Engineer: Which surface of the target, a DUF4907 domain-containing protein from Siphonobacter, does this nanobody cover?

Target: MFRKRWVWFLFIIGLVAVSFYFWKSRSSSYEVSVFKTDIGWGYQISNQGKPYIRQPMIPGIDGEKGFKDAEQAEAAGKLVLHKIENQEFPPSLTVEELKELGVEIP

Starting binder: QLQLVESGGGLVQAGGSMRLSCAASGSTEFSISGWHRQAPGKQRELVAAIFDDYLNYDDSVKGRFTISRDNTKNTVYLQMNSLKVEDTAVYYCARRVVSSRGLDLYWGQGTQVTVSS

Modelled complex:
Amino acid sequence: MFRKRWVWFLFIIGLVAVSFYFWKSRSSSYEVSVFKTDIGWGYQISNQGKPYIRQPMIPGIDGEKGFKDAEQAEAAGKLVLHKIENQEFPPSLTVEELKELGVEIP
Amino acid sequence: QLQLVESGGGLVQAGGSMRLSCAASGSTEFSISGWHRQAPGKQRELVAAIFDDYLNYDDSVKGRFTISRDNTKNTVYLQMNSLKVEDTAVYYCARRVVSSRGLDLYWGQGTQVTVSS
């Protein structure tokens, strides 16, 4: 009786571990980071630790201008990540979206 | 079908406070949510926006207005303090939902805010 209960506990633990492993393995692990450049702030999106998108400047505008601070760059990166996670392709930002985040558009 | 229902507008004396609410039908997850306003004879302008933990305010309302969100009620709020006559406008809730073709923008019907001197 006790040996059967231990076998069932090990079996259940194994099922939970295998299920968690498959769940984690199927999940993409996107991360947003920010970095400073000579022209301002940029964002980077990594997938499972590997660089996926690196955007050193405000996308979709004329000229080469970075984001004004780290928080704005992070907000832009998180919005791009939000688009990626909802399967929008390409996950680009529009001028209107940038304005909503407080980006000055020349 | 997604609908945004605005409430809380009306008449208030200068220096007063008012809270606008924008509730969404259903359980849709939003990206950017915000408030715009349109004064008579002027173009619609952004007042405040919220995305995740990031907040953006027009310079004319910084320190007086606060945007917030309650995800459990699927509602976004605009707390307006120290109201001025120049804040008189129709206020519109605007919220974005991700689709395969971009961030679809949805507007409320607008609520009148009138600030009397």

Analyst: A largely helical face, where the target's Ala75, Leu79, His82 and Leu101 lie among charged residues such as Lys78, Glu97 and Glu100. All structures and binding outcomes here are computed, not measured.

Engineer: Every mutation is in the binder. What about tyrosine 54 to arginine with leucine 103 to alanine?

Analyst: Tyr54, in CDR2, touches target Glu71, Gln72, Ala75 and Leu101; Leu103, in CDR3, touches target Leu79, Lys83 and Glu97. The pair is expected to reduce affinity greatly. No reliable pose emerges, so lost packing is only a possible cause.

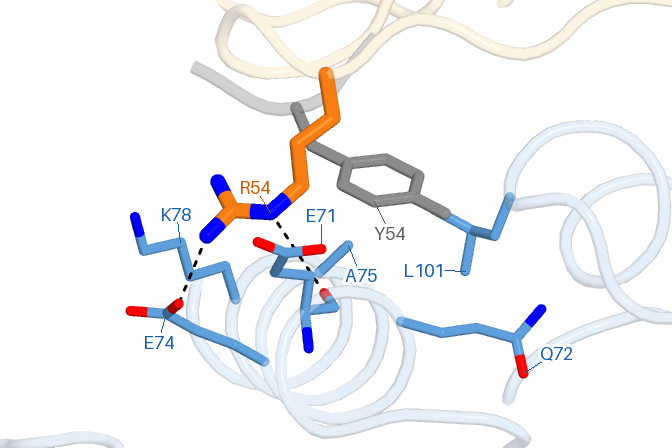
Tyrosine 54 to arginine near Glu71, Ala75 and Leu101, with the old side chain gray, the new orange and target residues blue. The close-ups each come from a single predicted structure, whose polar contacts are dashed; the text follows the consensus of the predictions, so the two can differ.

Engineer: Phenylalanine 51 to leucine with leucine 103 to serine?

Analyst: Phe51, in CDR2, meets target Lys78, Leu79, His82 and Leu101, sharing Leu79 with the binder's Leu103. This variant is computed to be strongly favorable and becomes the incumbent. Leu51 touches target Ala75, Ser103 hydrogen-bonds to target Glu97, and binder Phe30 reaches target Leu79 and His82. Smaller side chains may let the loops settle better.

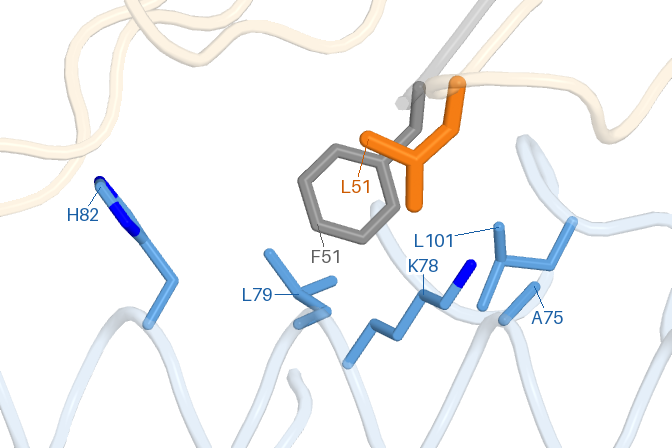
Phenylalanine 51 to leucine, with target Ala75, Leu79 and His82.

Engineer: Glutamate 29 to glycine with glycine 102 to proline?

Analyst: Glu29, in CDR1, has no stable contact, and Gly102 grazes target Glu88. The mutations are expected to help, and both carry forward. Neither new residue holds the target, but binder Leu51 and Val98 gain contact with target Leu79, suggesting an indirect effect.

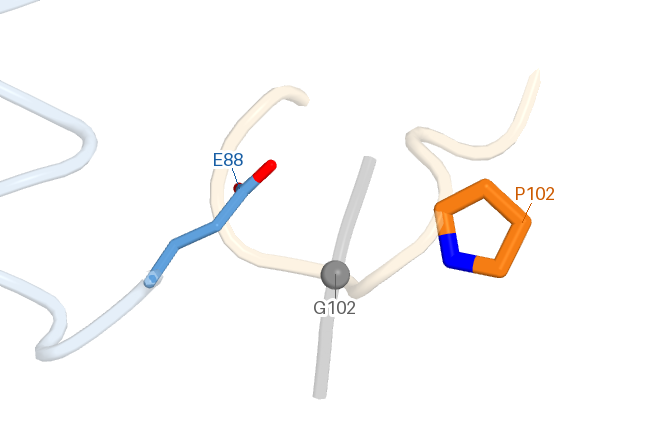
Glycine 102 to proline, with target Glu88.

Engineer: Leucine 51 to tyrosine with valine 98 to alanine?

Analyst: Leu51 touches target Ala75 and Leu79; Val98 touches target Leu79, His82 and Lys83. Affinity is expected to fall sharply. Tyr51 bonds to the backbone of target Lys78 and Leu79, but Ala98 only brushes target Glu88, so losing valine's packing may outweigh the gain.

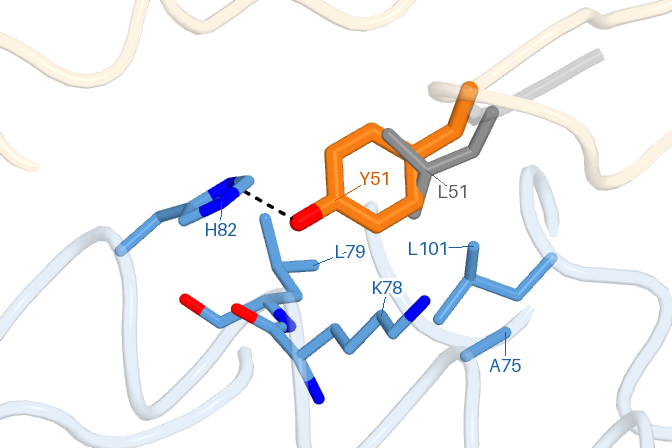
Leucine 51 to tyrosine, with target Lys78 and Leu79.

Engineer: Tyrosine 54 to arginine, now with valine 98 to asparagine?

Analyst: Both old residues lie against the helical face, and Tyr54 also bonds to target Leu101's backbone. The result is computed to be unfavorable. Arg54 forms a salt bridge with target Glu74, and Asn98 bonds to target His82 and Asn86. However, the pose shifts and binder Phe30 loses its packing, which the polar gains apparently cannot repay.

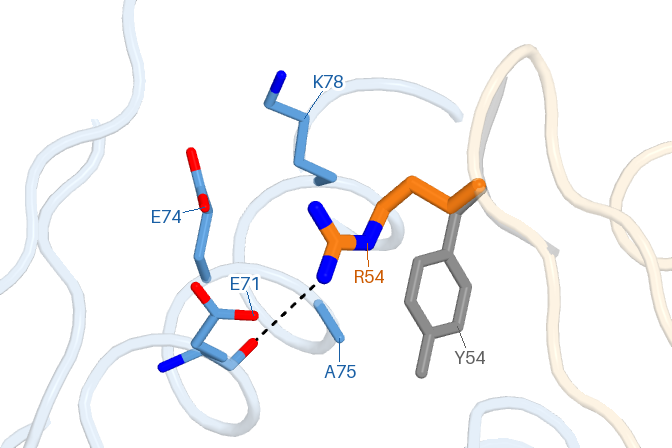
Tyrosine 54 to arginine near target Glu74 and Lys78, with the old binder overlaid on the new pose.

Engineer: Phenylalanine 30 to proline with tyrosine 54 to phenylalanine?

Analyst: Phe30 covers target Lys78, Leu79 and His82, while Tyr54 makes that backbone bond. Predicted affinity is about unchanged, so the incumbent stays. Pro30 touches target His82, and Phe54 keeps tyrosine's packing without the bond, suggesting the ring matters more than the hydroxyl.

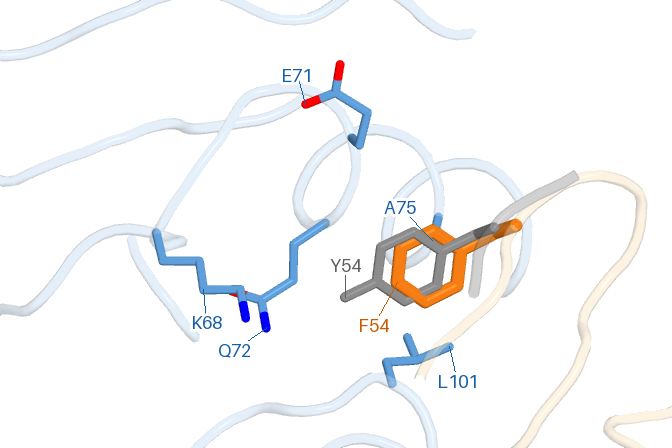
Tyrosine 54 to phenylalanine, with target Gln72, Ala75 and Leu101.

Engineer: Asparagine 56 to leucine with arginine 101 to tryptophan?

Analyst: Asn56 hydrogen-bonds to the target backbone at Glu100, and Arg101 does so at Gln87. This pair is expected to hurt badly. Leu56 rests on target Leu101 and Gly102, and Trp101 on target Glu88. Both bonds disappear, and packing seems a poor substitute.

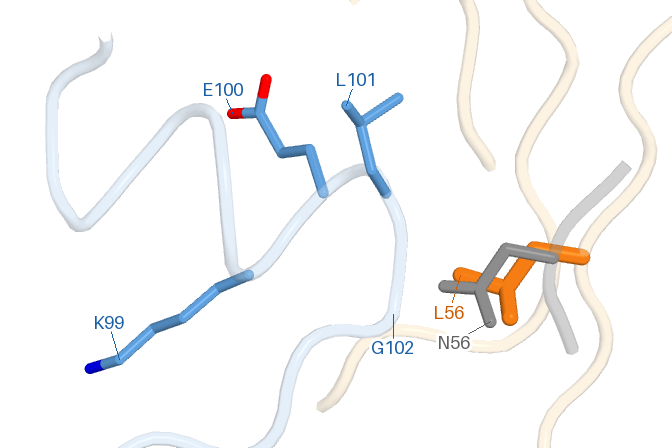
Asparagine 56 to leucine, with target Glu100, Leu101 and Gly102.

Engineer: Serine 100 to glycine with arginine 101 to lysine?

Analyst: Ser100 skims target Glu88, and Arg101 leans on it beside its backbone bond. The variant is computed to be roughly neutral and is not kept. Both replacements make only glancing contacts, so the arginine's bond looks dispensable.

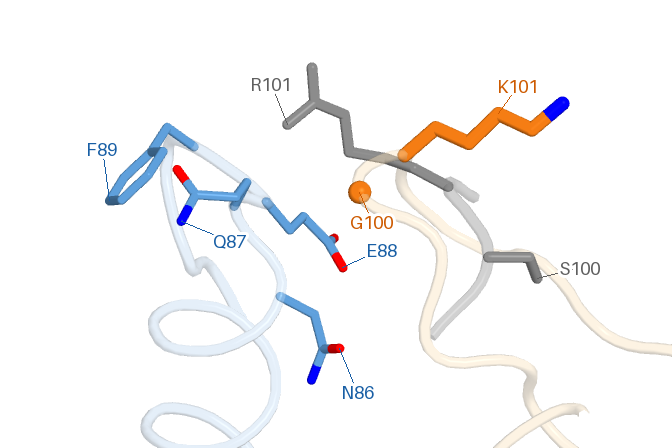
Serine 100 to glycine and arginine 101 to lysine, with target Gln87 and Glu88.

Engineer: Asparagine 56 to phenylalanine with arginine 96 to tyrosine?

Analyst: Both hold target Glu100, Asn56 through its backbone and Arg96 through a salt bridge. Replacing them is expected to reduce affinity severely. The pose is uncertain, but neutral rings probably suit this acidic patch poorly.

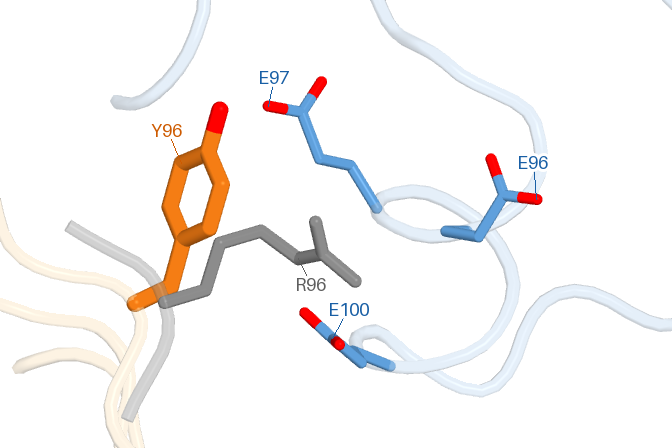
Arginine 96 to tyrosine, overlaid on the earlier pose, with target Glu97 and Glu100.

Engineer: Aspartate 52 to glutamate with asparagine 56 to threonine?

Analyst: Asp52 pairs with target Lys78, and Asn56 touches target Leu101 alongside its backbone bond. The mutations are expected to hurt. Glu52 bonds to target His82 instead, while Thr56 keeps only the packing, perhaps being too short to bond.

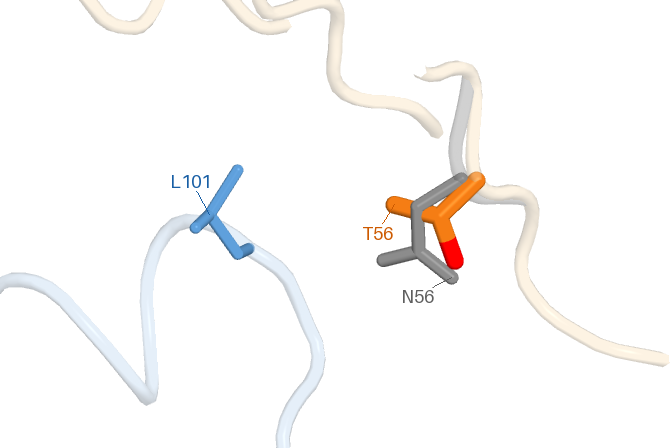
Asparagine 56 to threonine near target Leu101, with the old binder overlaid on the new pose.

Engineer: Phenylalanine 30 to proline with proline 102 to glycine?

Analyst: Phe30 lies on target Lys78, Leu79 and His82; Pro102 has no lasting contact. This combination is expected to enhance affinity and becomes the incumbent. Pro30 meets target His82 and Asn86, and Gly102 grazes target Glu88. Binder Asp52 switches from target Lys78 to His82, and binder Ser100 gains a backbone-to-backbone bond with target Asn86, possibly allowed by glycine's flexibility.

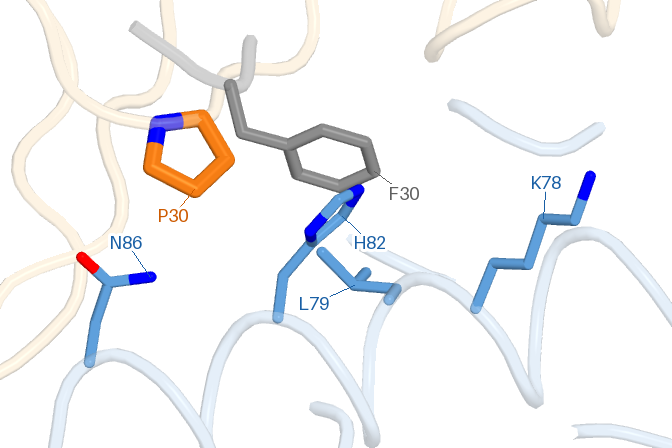
Phenylalanine 30 to proline, with target His82 and Asn86.

Engineer: Asparagine 56 to serine with serine 103 to phenylalanine?

Analyst: Asn56 still holds target Glu100's backbone, and Ser103 now bonds to target Glu88 and Glu97. The change is computed to be highly unfavorable. Ser56 bonds to target Gly102's backbone instead, and Phe103 finds no stable partner. Either loss could be responsible.

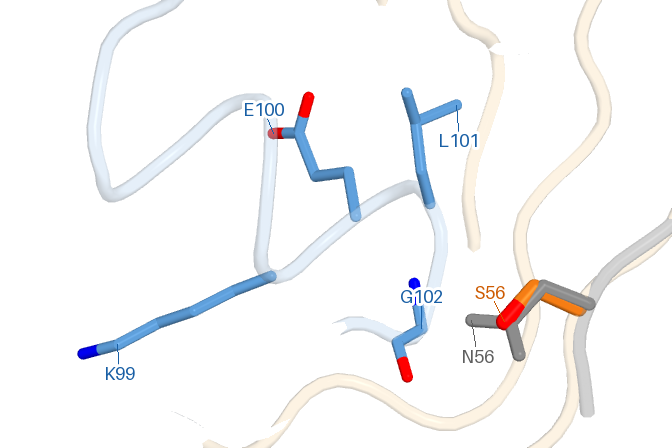
Asparagine 56 to serine, with target Glu100 and Gly102.

Engineer: Leucine 51 to phenylalanine with aspartate 52 to leucine?

Analyst: Leu51 now touches target Leu79 and Leu101, while Asp52 bonds to target His82. Reduced affinity is expected. Phe51 adds target Lys78 and His82, and Leu52 touches that lysine but cannot make aspartate's bond. Extra nonpolar contact apparently does not compensate.

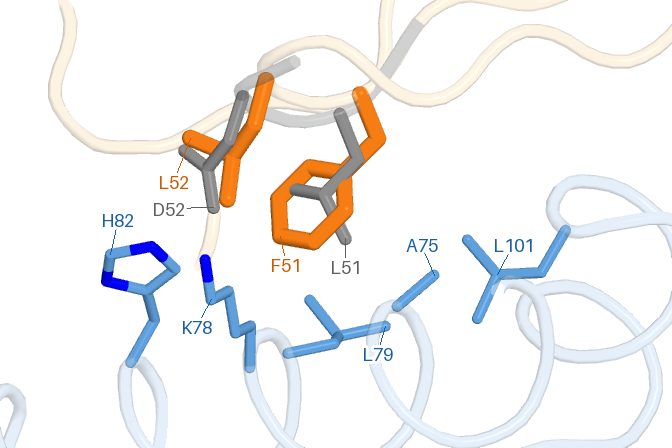
Leucine 51 to phenylalanine and aspartate 52 to leucine, with target Lys78 and His82.

Engineer: Aspartate 53 to phenylalanine with leucine 105 to phenylalanine?

Analyst: Asp53 has no consistent partner, and Leu105 just reaches target Glu100. The variant is computed to be unfavorable. Contacts stay essentially the same and do not explain why.

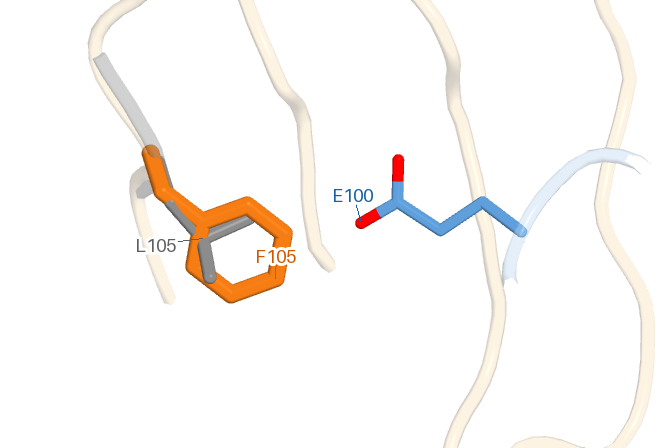
Leucine 105 to phenylalanine, with target Glu100.

Engineer: Tyrosine 54 to asparagine with arginine 96 to lysine?

Analyst: Tyr54 spans target Glu71, Gln72, Ala75 and Leu101; Arg96 pairs with target Glu100. Together the mutations are expected to hurt greatly. Asn54 touches target Ala75 and bonds to Glu71's backbone, while Lys96 pairs with target Glu97. Losing the ring, moving the salt bridge, or both may be costly.

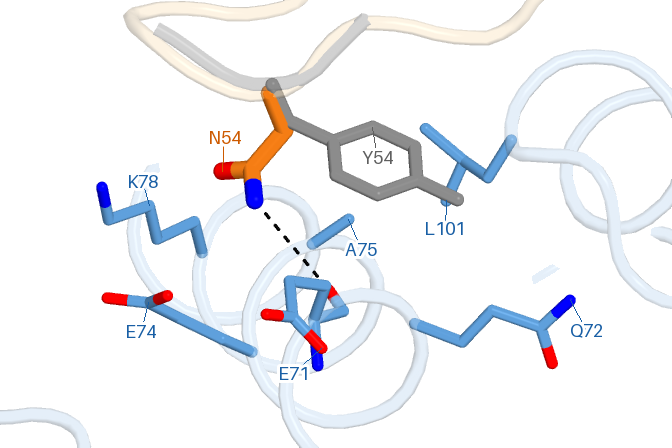
Tyrosine 54 to asparagine, with target Glu71, Ala75 and Leu101.

Engineer: Asparagine 56 to aspartate with glycine 102 to lysine?

Analyst: Asn56 bonds to target Glu100's backbone, and binder Gly102 brushes target Glu88. A large reduction in affinity is expected. Asp56 makes only faint contacts and Lys102 no steady ones. Aspartate lacks asparagine's hydrogen-bond donor and brings negative charge to an acidic region, a plausible double penalty.

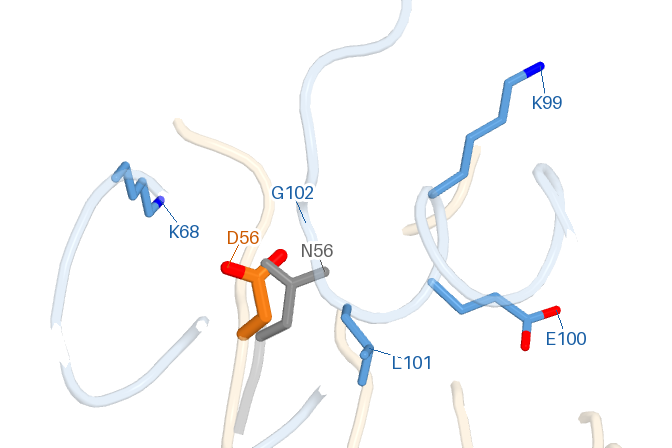
Asparagine 56 to aspartate, with target Lys68, Glu100 and Leu101.

Engineer: Aspartate 53 to glutamate with serine 99 to asparagine?

Analyst: Asp53 lacks a stable contact, and Ser99 skims target Asn86 and Glu88. The pair is computed to be about neutral, leaving the incumbent in place. The replacements are similarly peripheral, which may explain the tolerance.

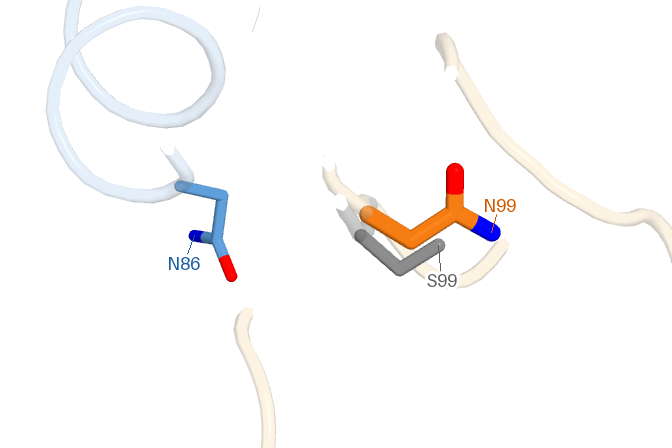
Serine 99 to asparagine, with target Asn86.

Engineer: Which variant ranks highest overall?

Analyst: The incumbent, with Gly29, Pro30, Leu51 and Ser103, whose predicted affinity is far above the starting binder's: QLQLVESGGGLVQAGGSMRLSCAASGSTGPSISGWHRQAPGKQRELVAAILDDYLNYDDSVKGRFTISRDNTKNTVYLQMNSLKVEDTAVYYCARRVVSSRGSDLYWGQGTQVTVSS

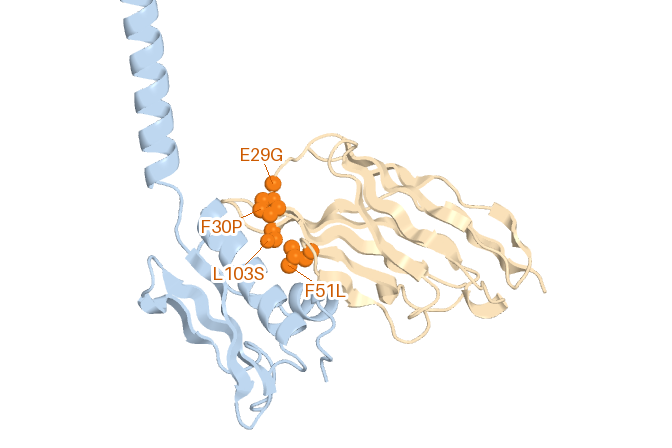
The final complex, with the target pale blue, the binder pale orange and side chains differing from the start as orange spheres.

Engineer: What does this target want from a binder?

Analyst: The predictions favor an aromatic ring at binder position 54 against target Ala75 and Leu101, asparagine at 56 bonding to target Glu100's backbone, and arginine at 96 pairing with that glutamate's side chain. Around these, they favor leucine at 51 and valine at 98 for compact packing, proline at 30 and aspartate at 52 beside target His82, and a small polar serine at 103 for target Glu88 and Glu97.

They disfavor replacing binder Asn56, even with similar residues, removing the ring at 54, and adding aromatic bulk at 51 or 103. Because the mutations come in pairs, each single-position preference remains an inference.